Mutating a nanobody against a Katanobacteria oxidoreductase domain

The target is an oxidoreductase FAD/NAD(P)-binding domain-containing protein from Katanobacteria.

Target sequence: MFLATGSGCAPFRCMIEHALREKGYTKPITLYIGLNHSQDVFWIDYLENLKREFTNFNYKIAVWKPDNSWKGHVGFITDLVKQDYPDASQCSAYLCGAKPMIDSATELLKQLGCLEKRIYMEKF

Starting nanobody, numbered sequentially along the chain: EVQLVESGGGLVQAGGSLRLSCAASGSILSDNVMGWYRQAPGKQRVVVASITNDGDTYYSNSVKGRFTISRDNAKNTVYLQMNSLKPEDTAVYYCWLPDPEYRSYWGQGTQVTVSS

Predicted structure:
């Protein structure tokens, strides 16, 4: 799984495309994107095309300060991870973005059984 | 630590109104959102409405035009005015307070039942 906030999405785009297109990775990949405001949402057409092309790829977006145009999840991406992986012992996680997200996601993943050595992070 | 205490739930006939309140206490960051989720029997908890500390509001499509969210920042209290209630509004309503530290606080829930 990949958890990103803000500009942290950019490195993950390249990593995911490399895994899917060049390495032929077939295990599930989920990209979680956390944003403050619904107007910050981007890449929707790109992400939808990638999801159509690769059945093992999925993405989820959470916005915790939405405007009335927002139709997706209202909250944090950590809520979505907890719903998707009540047991994360077989998962690898890549975290990139705001320190509060990285700290909260790291604590949650350990509680869900993810091994600390399988949690990879880049702090900005 | 943050505590949320809901009030105002109950039984009401279709077409009626209720006003929910939620008071927050404790170490509350000024940059926050207060809002309401609901969970109907056998369904997942879903967002109803939210309001930022600056007063920006959000409503789910199912309640837009019927429900109004407001807050009193001096009292750290959020209100949900629910008008034109329908039986499908029957649920447990949960107060919700997320903050910039990726912490979500939840109330214990208050039951709203709308009879036909």
């Amino acid at each position: 799984m990949f958890l990103a906030t803000g500009s942290g999405c950019a490195p993950f785009r390249c990593m995911i495309e490399h895994a899917l297109r060049e390495k032929g990775y077939t295990k599930p990949i989920t990209l979680y994107i956390g944003l403050n405001h619904s107007q910050d949402v981007f890449w929707i057409d790109y992400l939808e095309n990638l999801k159509r092309e690769f059945t093992n790829f999925n993405y989820k977006i959470a916005v915790w300060k939405p405007d009335n145009s927002w139709k997706g999840h209202v909250g944090f991406i950590t809520d979505l991870v907890k719903q998707d992986y009540p047991d994360a012992s077989q998962c690898s996680a890549y975290l990139c973005g705001a320190k509060p997200m990285i700290d909260s996601a790291t604590e949650l993943l350990k509680q869900l059984g993810c091994l600390e050595k399988r949690i990879y992070m880049e702090k900005f | 630590e943050v505590q949320l205490v809901e009030s105002g739930g109950g039984l009401v006939q279709a077409g009626g109104s209720l006003r929910l309140s939620c008071a927050a206490s404790g170490s509350i960051l000024s940059d926050n959102v207060m809002g309401w989720y609901r969970q109907a029997p056998g369904k997942q908890r879903v967002v109803v409405a939210s309001i930022t500390n600056d007063g920006d509001t959000y409503y789910s499509n199912s309640v837009k035009g019927r429900f109004t969210i407001s807050r009193d920042n001096a009292k750290n209290t959020v209100y949900l005015q629910m008008n034109s209630l329908k039986p499908e509004d029957t649920a447990v309503y949960y107060c919700w307070l997320p903050d910039p530290e990726y912490r979500s606080y939840w109330g214990q829930g208050t039951q709203v039942t709308v009879s036909s």

All structures and binding outcomes here are computed, not measured.

1. The predicted outcome of Asp31Tyr + Trp96Tyr + Asp99Asn is a large loss of binding relative to the starting design. Originally, the binder's Asp31 in CDR1 forms a salt bridge with target Lys65. In CDR3, Trp96 rests against target Val74 and Gly75, and Asp99 grazes target Trp64 and Phe76. The variant cannot be placed reliably on the target. Losing the salt bridge is a plausible cause, but the three mutations can't be separated here. The starting design remains the running best.

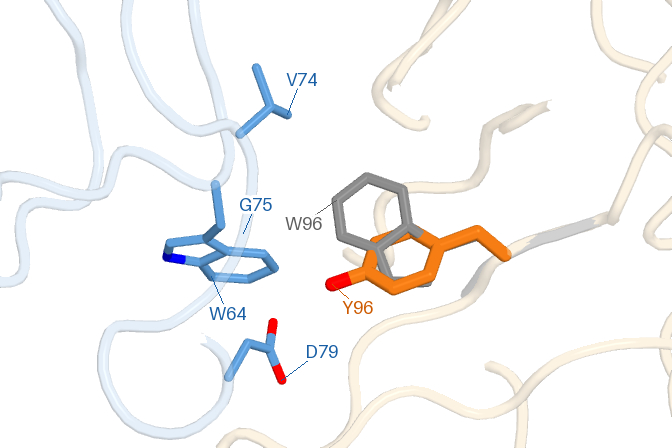
Trp96Tyr, with the variant laid onto the earlier pose, near target Trp64, Val74, Gly75 and Asp79; in close-ups the old side chain is gray, the new one orange and target residues blue. Dashes in these pictures mark polar contacts in a single prediction; the discussion ignores those that don't recur across predictions.

2. The Tyr58Glu variant looks, in the model, like a much worse binder than the running best. The CDR2 tyrosine lies against target Pro66, Trp70 and Val74, whereas glutamate leaves the complex without a dependable pose. My inference is that this largely nonpolar patch suits a ring and offers little to compensate a carboxylate for shedding its water. Tyr58 stays.

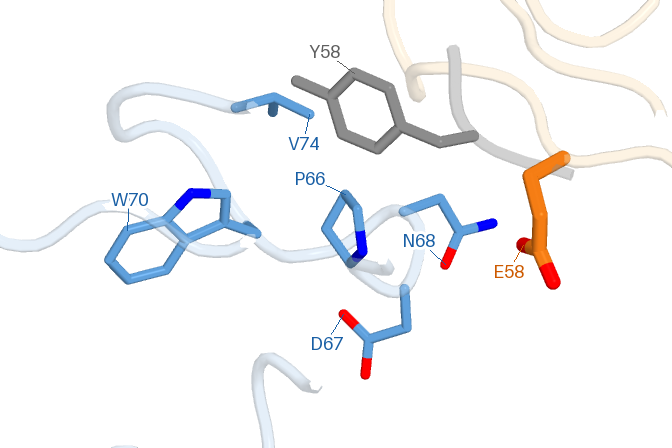
Tyr58Glu beside target Pro66, Asp67, Asn68, Trp70 and Val74.

3. I'd call Glu101Arg neutral for predicted binding. This CDR3 residue only brushes target Pro100, before and after. A backbone hydrogen bond appears between binder Tyr102 and target Ser104, without a clear payoff. Reversing the charge probably matters little because the side chain is peripheral. The running best is unchanged.

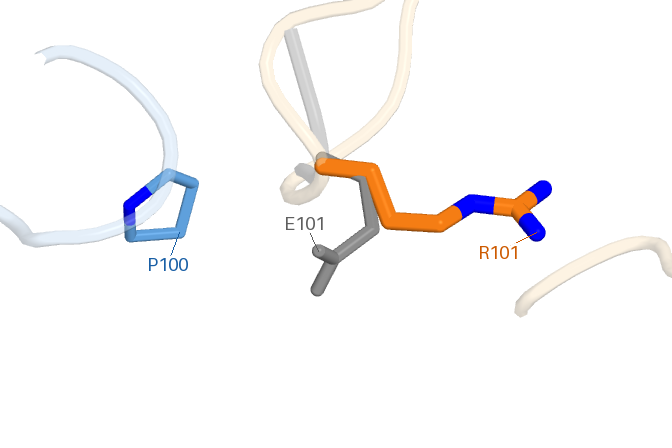
Glu101Arg next to target Pro100.

4. Pro98Ser in the binder is expected to raise affinity for the target. The CDR3 proline sits against target Trp64 and Phe76, and serine keeps those contacts while adding a hydrogen bond to Trp64. Elsewhere, binder Gln44 meets target Gln83, binder Lys64 hydrogen-bonds to the backbone of target Asn68, and binder Tyr102 gains the backbone bond to target Ser104. Binder Trp96 loses touch with target Val74. A small polar residue seems to fit this spot, and removing proline may also let the loop settle differently. This becomes the running best.

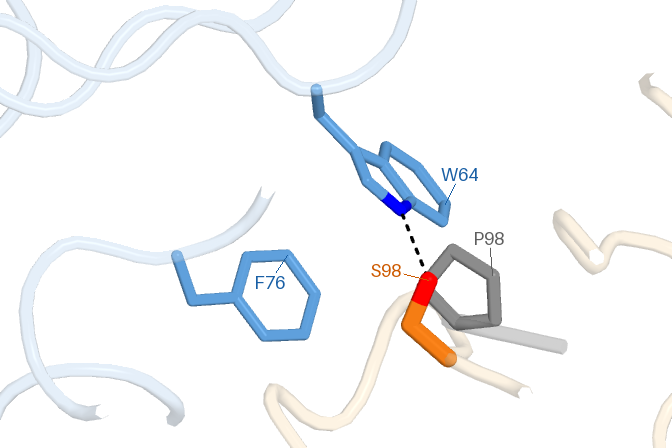
Pro98Ser with target Trp64 and Phe76.

5. The computed verdict on Tyr102Asp is reduced binding. The CDR3 tyrosine spreads across target Phe76, Ile77, Thr78, Pro100, Met101 and Ser104. Aspartate still reaches much of that patch and adds hydrogen bonds to target Thr78 and Ser104, but gives up the packing against Ile77 and Thr78. Binder Trp96 also regains target Val74. The new bonds apparently don't repay the cost of replacing a broad ring with a charge in mostly nonpolar surroundings. Tyr102 is kept.

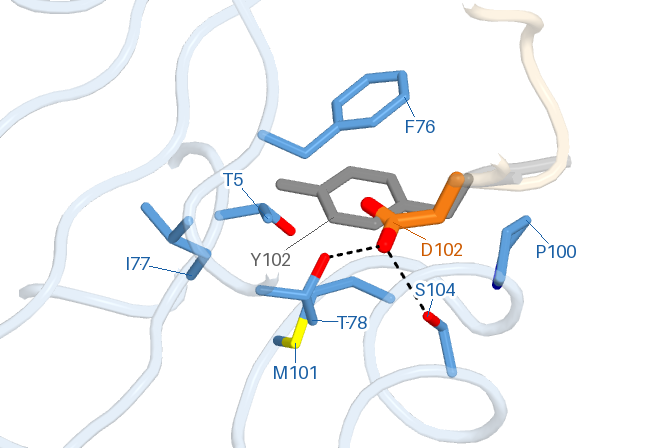
Tyr102Asp among target Phe76, Ile77, Thr78, Pro100, Met101 and Ser104.

6. Following Val33Arg, the complex is predicted to be far less stable. The CDR1 valine nestles against target Trp64 and Lys65, and with arginine no convincing arrangement emerges. Arginine is much longer and would bring a positive charge close to that lysine, so crowding and repulsion are both reasonable suspects. Val33 stays.

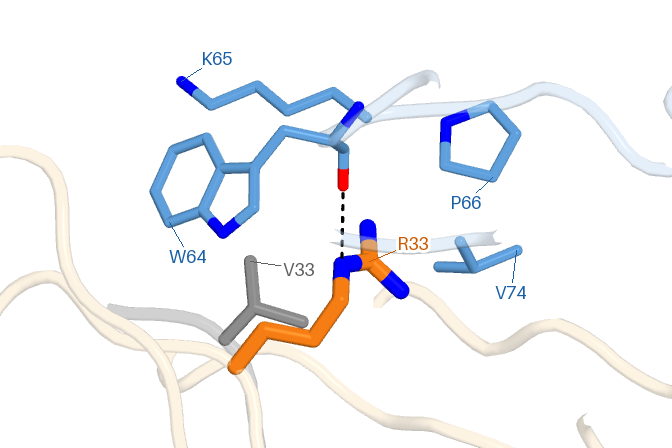
Val33Arg near target Trp64, Lys65, Pro66 and Val74.

7. The modelled outcome of Glu101Leu is no real change in binding. Like glutamate, leucine makes only glancing contact with target Pro100. With acidic, basic and nonpolar residues all faring alike, this CDR3 position seems too marginal to contribute much. The mutation is not carried forward.

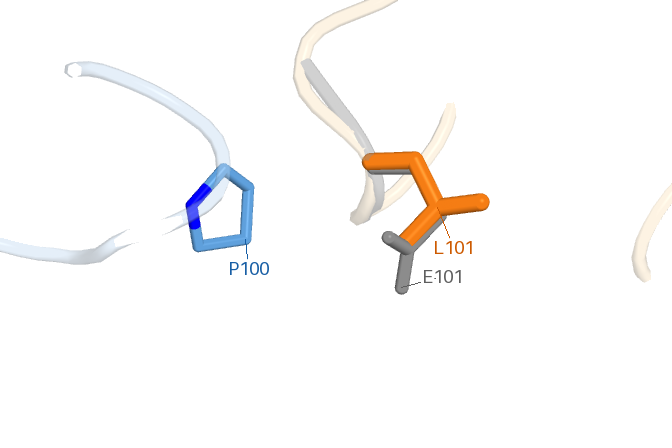
Glu101Leu next to target Pro100.

8. The Ser98Tyr variant looks like a worse binder than the running best in the prediction. Tyrosine keeps contact with target Trp64 and Phe76, extends to Gly75 and Asp79, and swaps the hydrogen bond to Trp64 for one to Asp79. Other contacts disappear, though: binder Thr52 with target Lys65, binder Trp96 with target Gly75, and binder Ser104's hydrogen bond to target Asp79. The bulky ring appears to gain its contacts at the expense of the rest of the interface. Ser98 is retained.

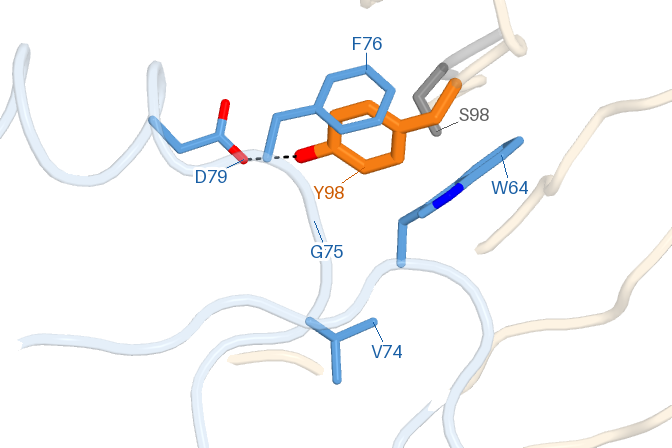
Ser98Tyr with target Trp64, Val74, Gly75, Phe76 and Asp79.

9. I'd call Ser104Phe a heavy loser for predicted binding. The binder's Ser104, in CDR3, hydrogen-bonds to target Asp79, and the phenylalanine variant finds no well-defined position on the target. Phenylalanine can't make that bond and would put a large hydrophobic group beside a carboxylate, either of which could explain the result. The serine stays.

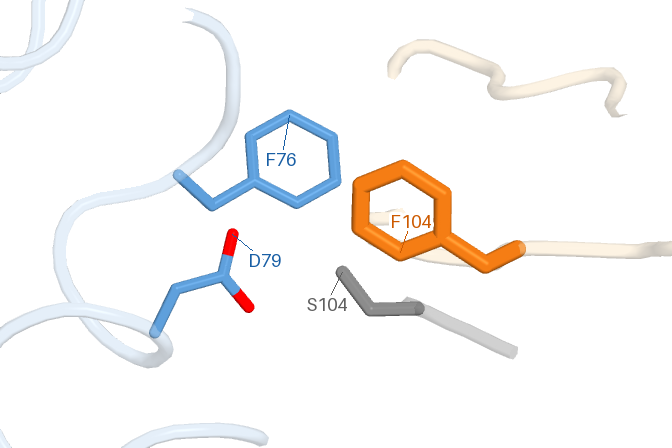
Binder Ser104Phe near target Phe76 and Asp79.

10. Asp31Asn + Tyr58Asp + Ser98Lys in the binder is expected to lower affinity sharply. These mutations affect the salt bridge to target Lys65, the ring lying on target Pro66, Asn68, Trp70 and Val74, and the serine bonded to target Trp64. The resulting pose is too uncertain to interpret. Aspartate at 58 recalls the unfavorable glutamate, but any of the three could contribute. None is kept.

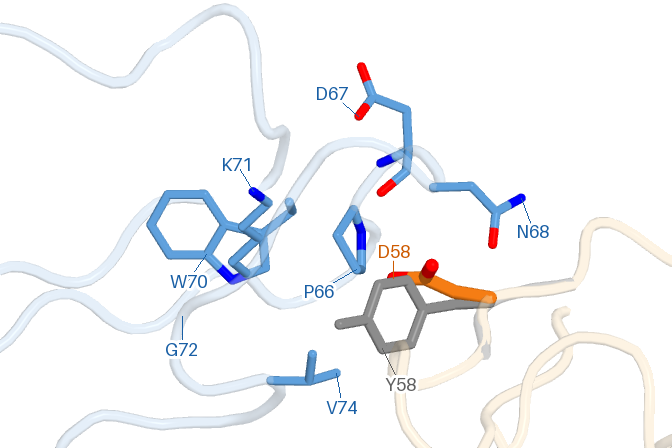
Tyr58Asp, with the variant laid onto the earlier pose, near target Pro66, Asn68, Trp70 and Val74.

11. The verdict on Tyr58Phe is essentially unchanged predicted binding. Phenylalanine preserves the contacts with target Pro66, Asn68, Trp70 and Val74 but loses tyrosine's hydrogen bond to the Trp70 backbone. Binder Trp96 picks up target Val74 again. Set beside Tyr58Glu, this suggests that the ring matters more than the hydroxyl. The running best keeps tyrosine.

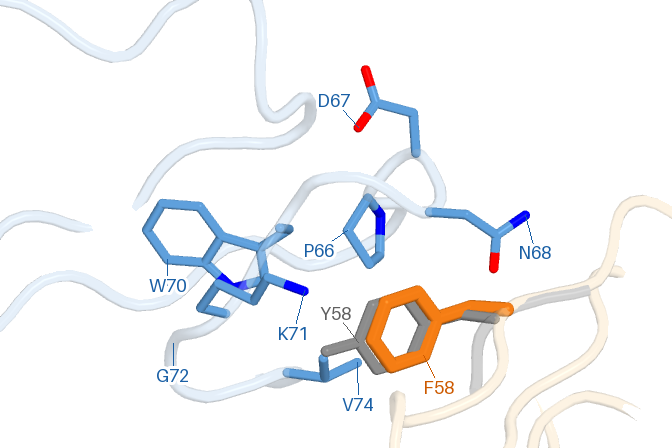
Tyr58Phe beside target Pro66, Asn68, Trp70 and Val74.

12. Following Asp31Gln, the modelled complex is much less stable. Aspartate pairs with target Lys65, while the glutamine variant has no trustworthy binding pose. Glutamine is still polar, but it is neutral and longer, so the missing charge, the altered reach or both could be responsible. Asp31 stays.

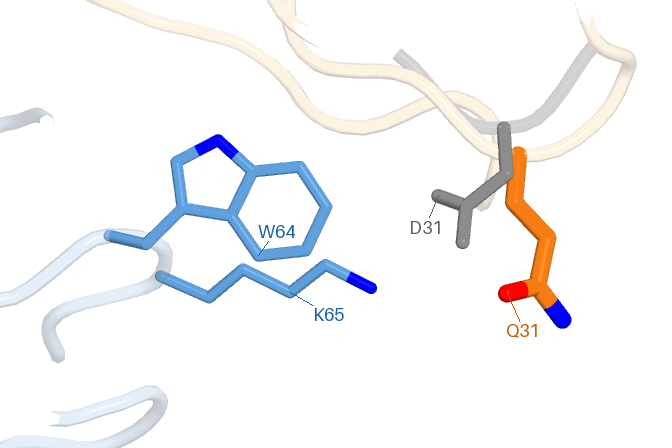
Asp31Gln with target Trp64 and Lys65.

13. The outcome of Tyr58Leu + Tyr59Phe + Tyr102Ala is a large predicted loss of binding. The mutations remove the rings that cover the target's Pro66 and Phe76 patches, and the model can no longer place the binder with confidence. Binder Tyr59 bonds to target Asn68 through its backbone, which phenylalanine could in principle still do. I therefore suspect positions 58 and 102, though this candidate isolates neither. All three are dropped.

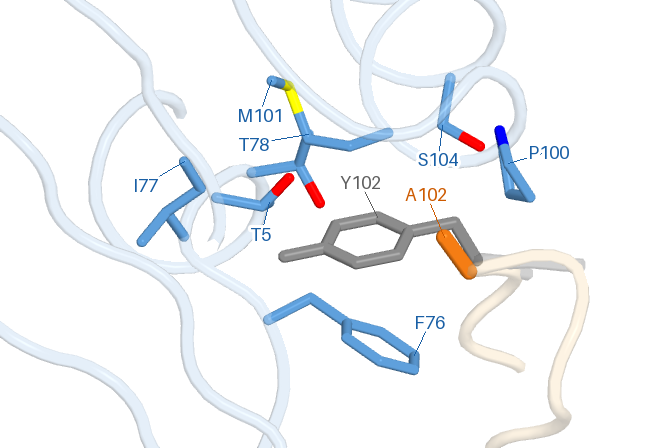
Tyr102Ala among target Phe76, Ile77, Thr78, Pro100, Met101 and Ser104.

14. The Ser50Lys variant is predicted to be a far worse binder than the running best. The CDR2 serine only skims target Val74, yet lysine leaves no credible pose. So light a contact doesn't explain the loss by itself. There may simply be no room for a long, charged side chain between the two proteins. Ser50 is kept.

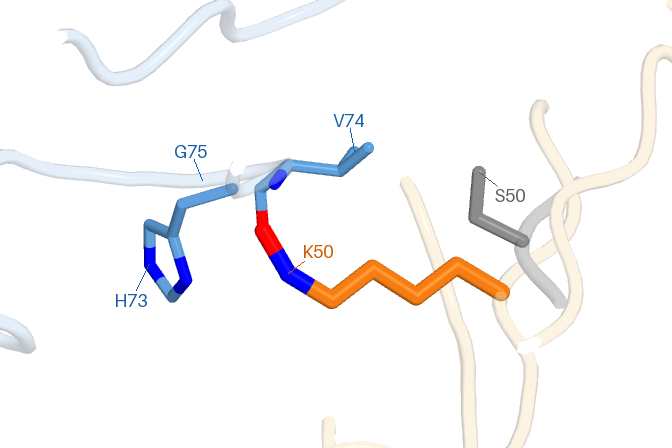
Ser50Lys near target His73, Val74 and Gly75.

15. I'd call Tyr58Trp + Trp96Ser + Glu101Arg a winner for predicted binding. Trp58 lies against target Pro66 and Val74 and keeps the hydrogen bond to the Trp70 backbone, though it no longer packs against Asn68 or Trp70. Ser96 gives up the contact with target Gly75, and Arg101 grazes target Pro100 and Ser104. Binder Gln44 leaves target Gln83, and binder Thr57 and Tyr59 lose their backbone bonds to target Asn68. With these losses, the contacts don't readily explain the gain. Glu101Arg was neutral on an earlier design, which hints at the other two mutations, but neither is tested alone. All three enter the new running best.

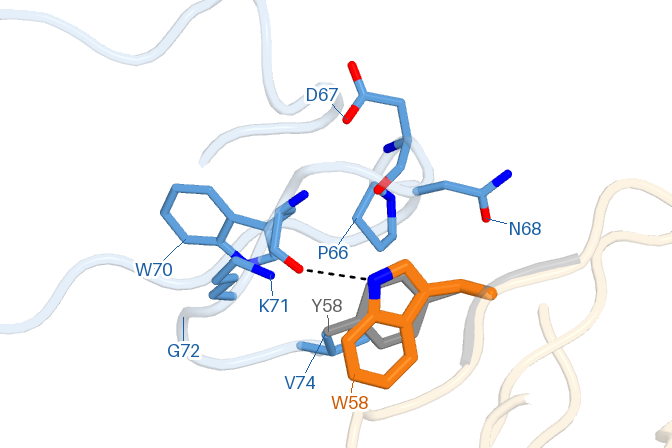
Tyr58Trp beside target Pro66, Asp67, Asn68, Trp70 and Val74.

16. Asp31Asn in the binder is expected to lower affinity greatly. Asparagine touches target Trp64 but makes no salt bridge with Lys65. Binder Thr52 also loses target Lys65, and the hydrogen bonds from binder Ser98 to target Trp64 and from binder Tyr102 to the target Ile77 backbone disappear. Since asparagine is nearly the same size as aspartate, this points to the negative charge as the key feature, consistent with the glutamine result. Asp31 stays.

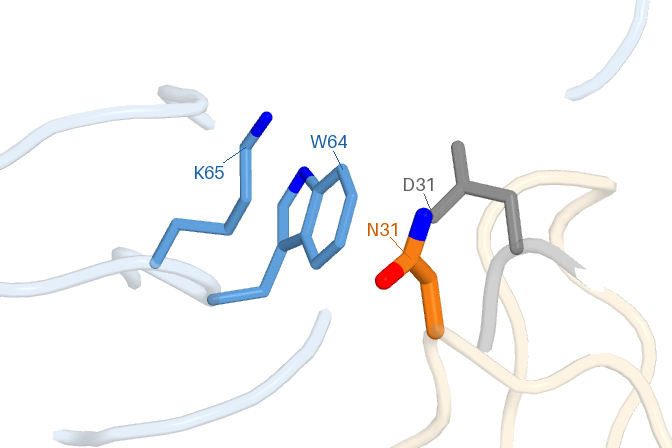
Asp31Asn with target Trp64 and Lys65.

17. The computed verdict on Asn53Asp is improved binding. Neither residue at this CDR2 position makes lasting contact with the target, so direct contacts offer no explanation. A longer-range electrostatic effect or a subtle change in the loop is possible, but both are guesses. This becomes the running best.

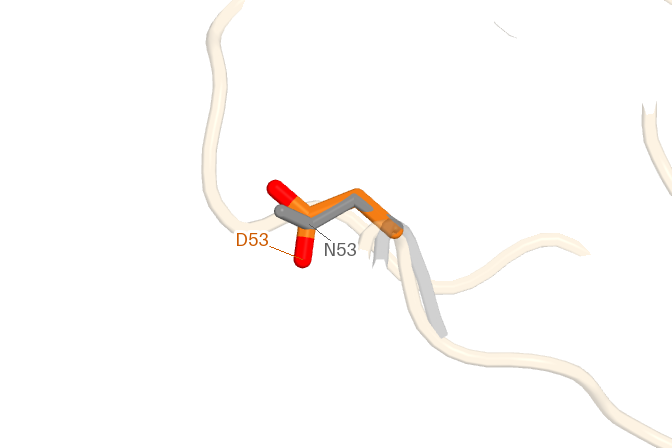
Asn53Asp, with no target residue close enough to be drawn.

18. Following Asp99Trp, the complex is predicted to be far less stable. The CDR3 aspartate only just reaches target Trp64 and Phe76, and tryptophan yields no reliable pose despite those potential aromatic partners. It sits between binder Ser98 and Pro100, which both contact target Trp64, so the added bulk or lost charge may disturb that stretch of loop. Asp99 is kept.

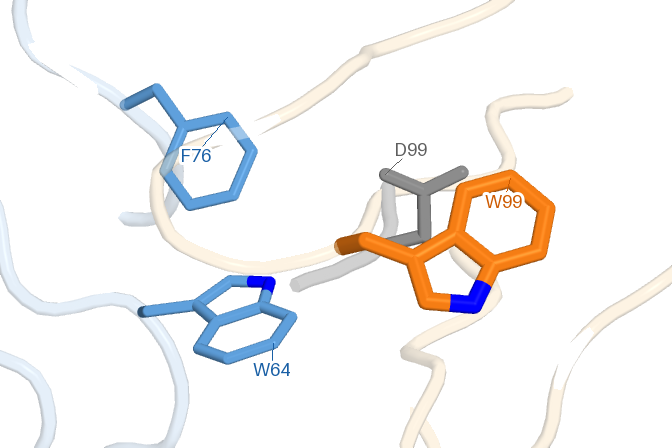
Asp99Trp, with the variant laid onto the earlier pose, near target Trp64 and Phe76.

The overall best is candidate 17, carrying Asn53Asp + Tyr58Trp + Trp96Ser + Pro98Ser + Glu101Arg. It is predicted to bind far better than the starting design, although confidence in its modelled interface is only moderate.

Final sequence: EVQLVESGGGLVQAGGSLRLSCAASGSILSDNVMGWYRQAPGKQRVVVASITDDGDTWYSNSVKGRFTISRDNAKNTVYLQMNSLKPEDTAVYYCSLSDPRYRSYWGQGTQVTVSS

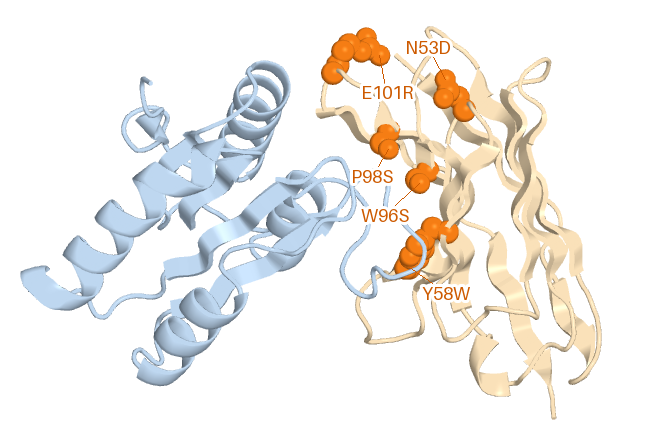
The whole final complex, with the target pale blue, the binder pale orange and side chains that differ from the start as orange spheres.

So what does this target want? Around target Trp64 and Lys65, the predictions favor a negative charge at binder position 31, a compact valine at 33 and a small hydrogen-bonding serine at 98. They favor an aromatic ring at binder 58 over target Pro66 and Val74, and tyrosine at 102 across the patch formed by target Phe76, Ile77, Thr78, Pro100 and Met101. Binder Ser104 suits target Asp79. The final model also has binder Tyr37 and Val47 engaging target Val74, and a salt bridge from binder Arg103 to target Glu107, though no candidate tests those positions.

Binder position 101 tolerates varied chemistry, and aspartate is favored at 53 for unclear reasons. The predictions argue against neutralizing Asp31, putting acids at 58 or 102, placing long basic side chains at 33 or 50, and adding bulky rings at 98, 99 or 104. A residue with little target contact is not automatically free to change, as binder positions 50 and 99 show.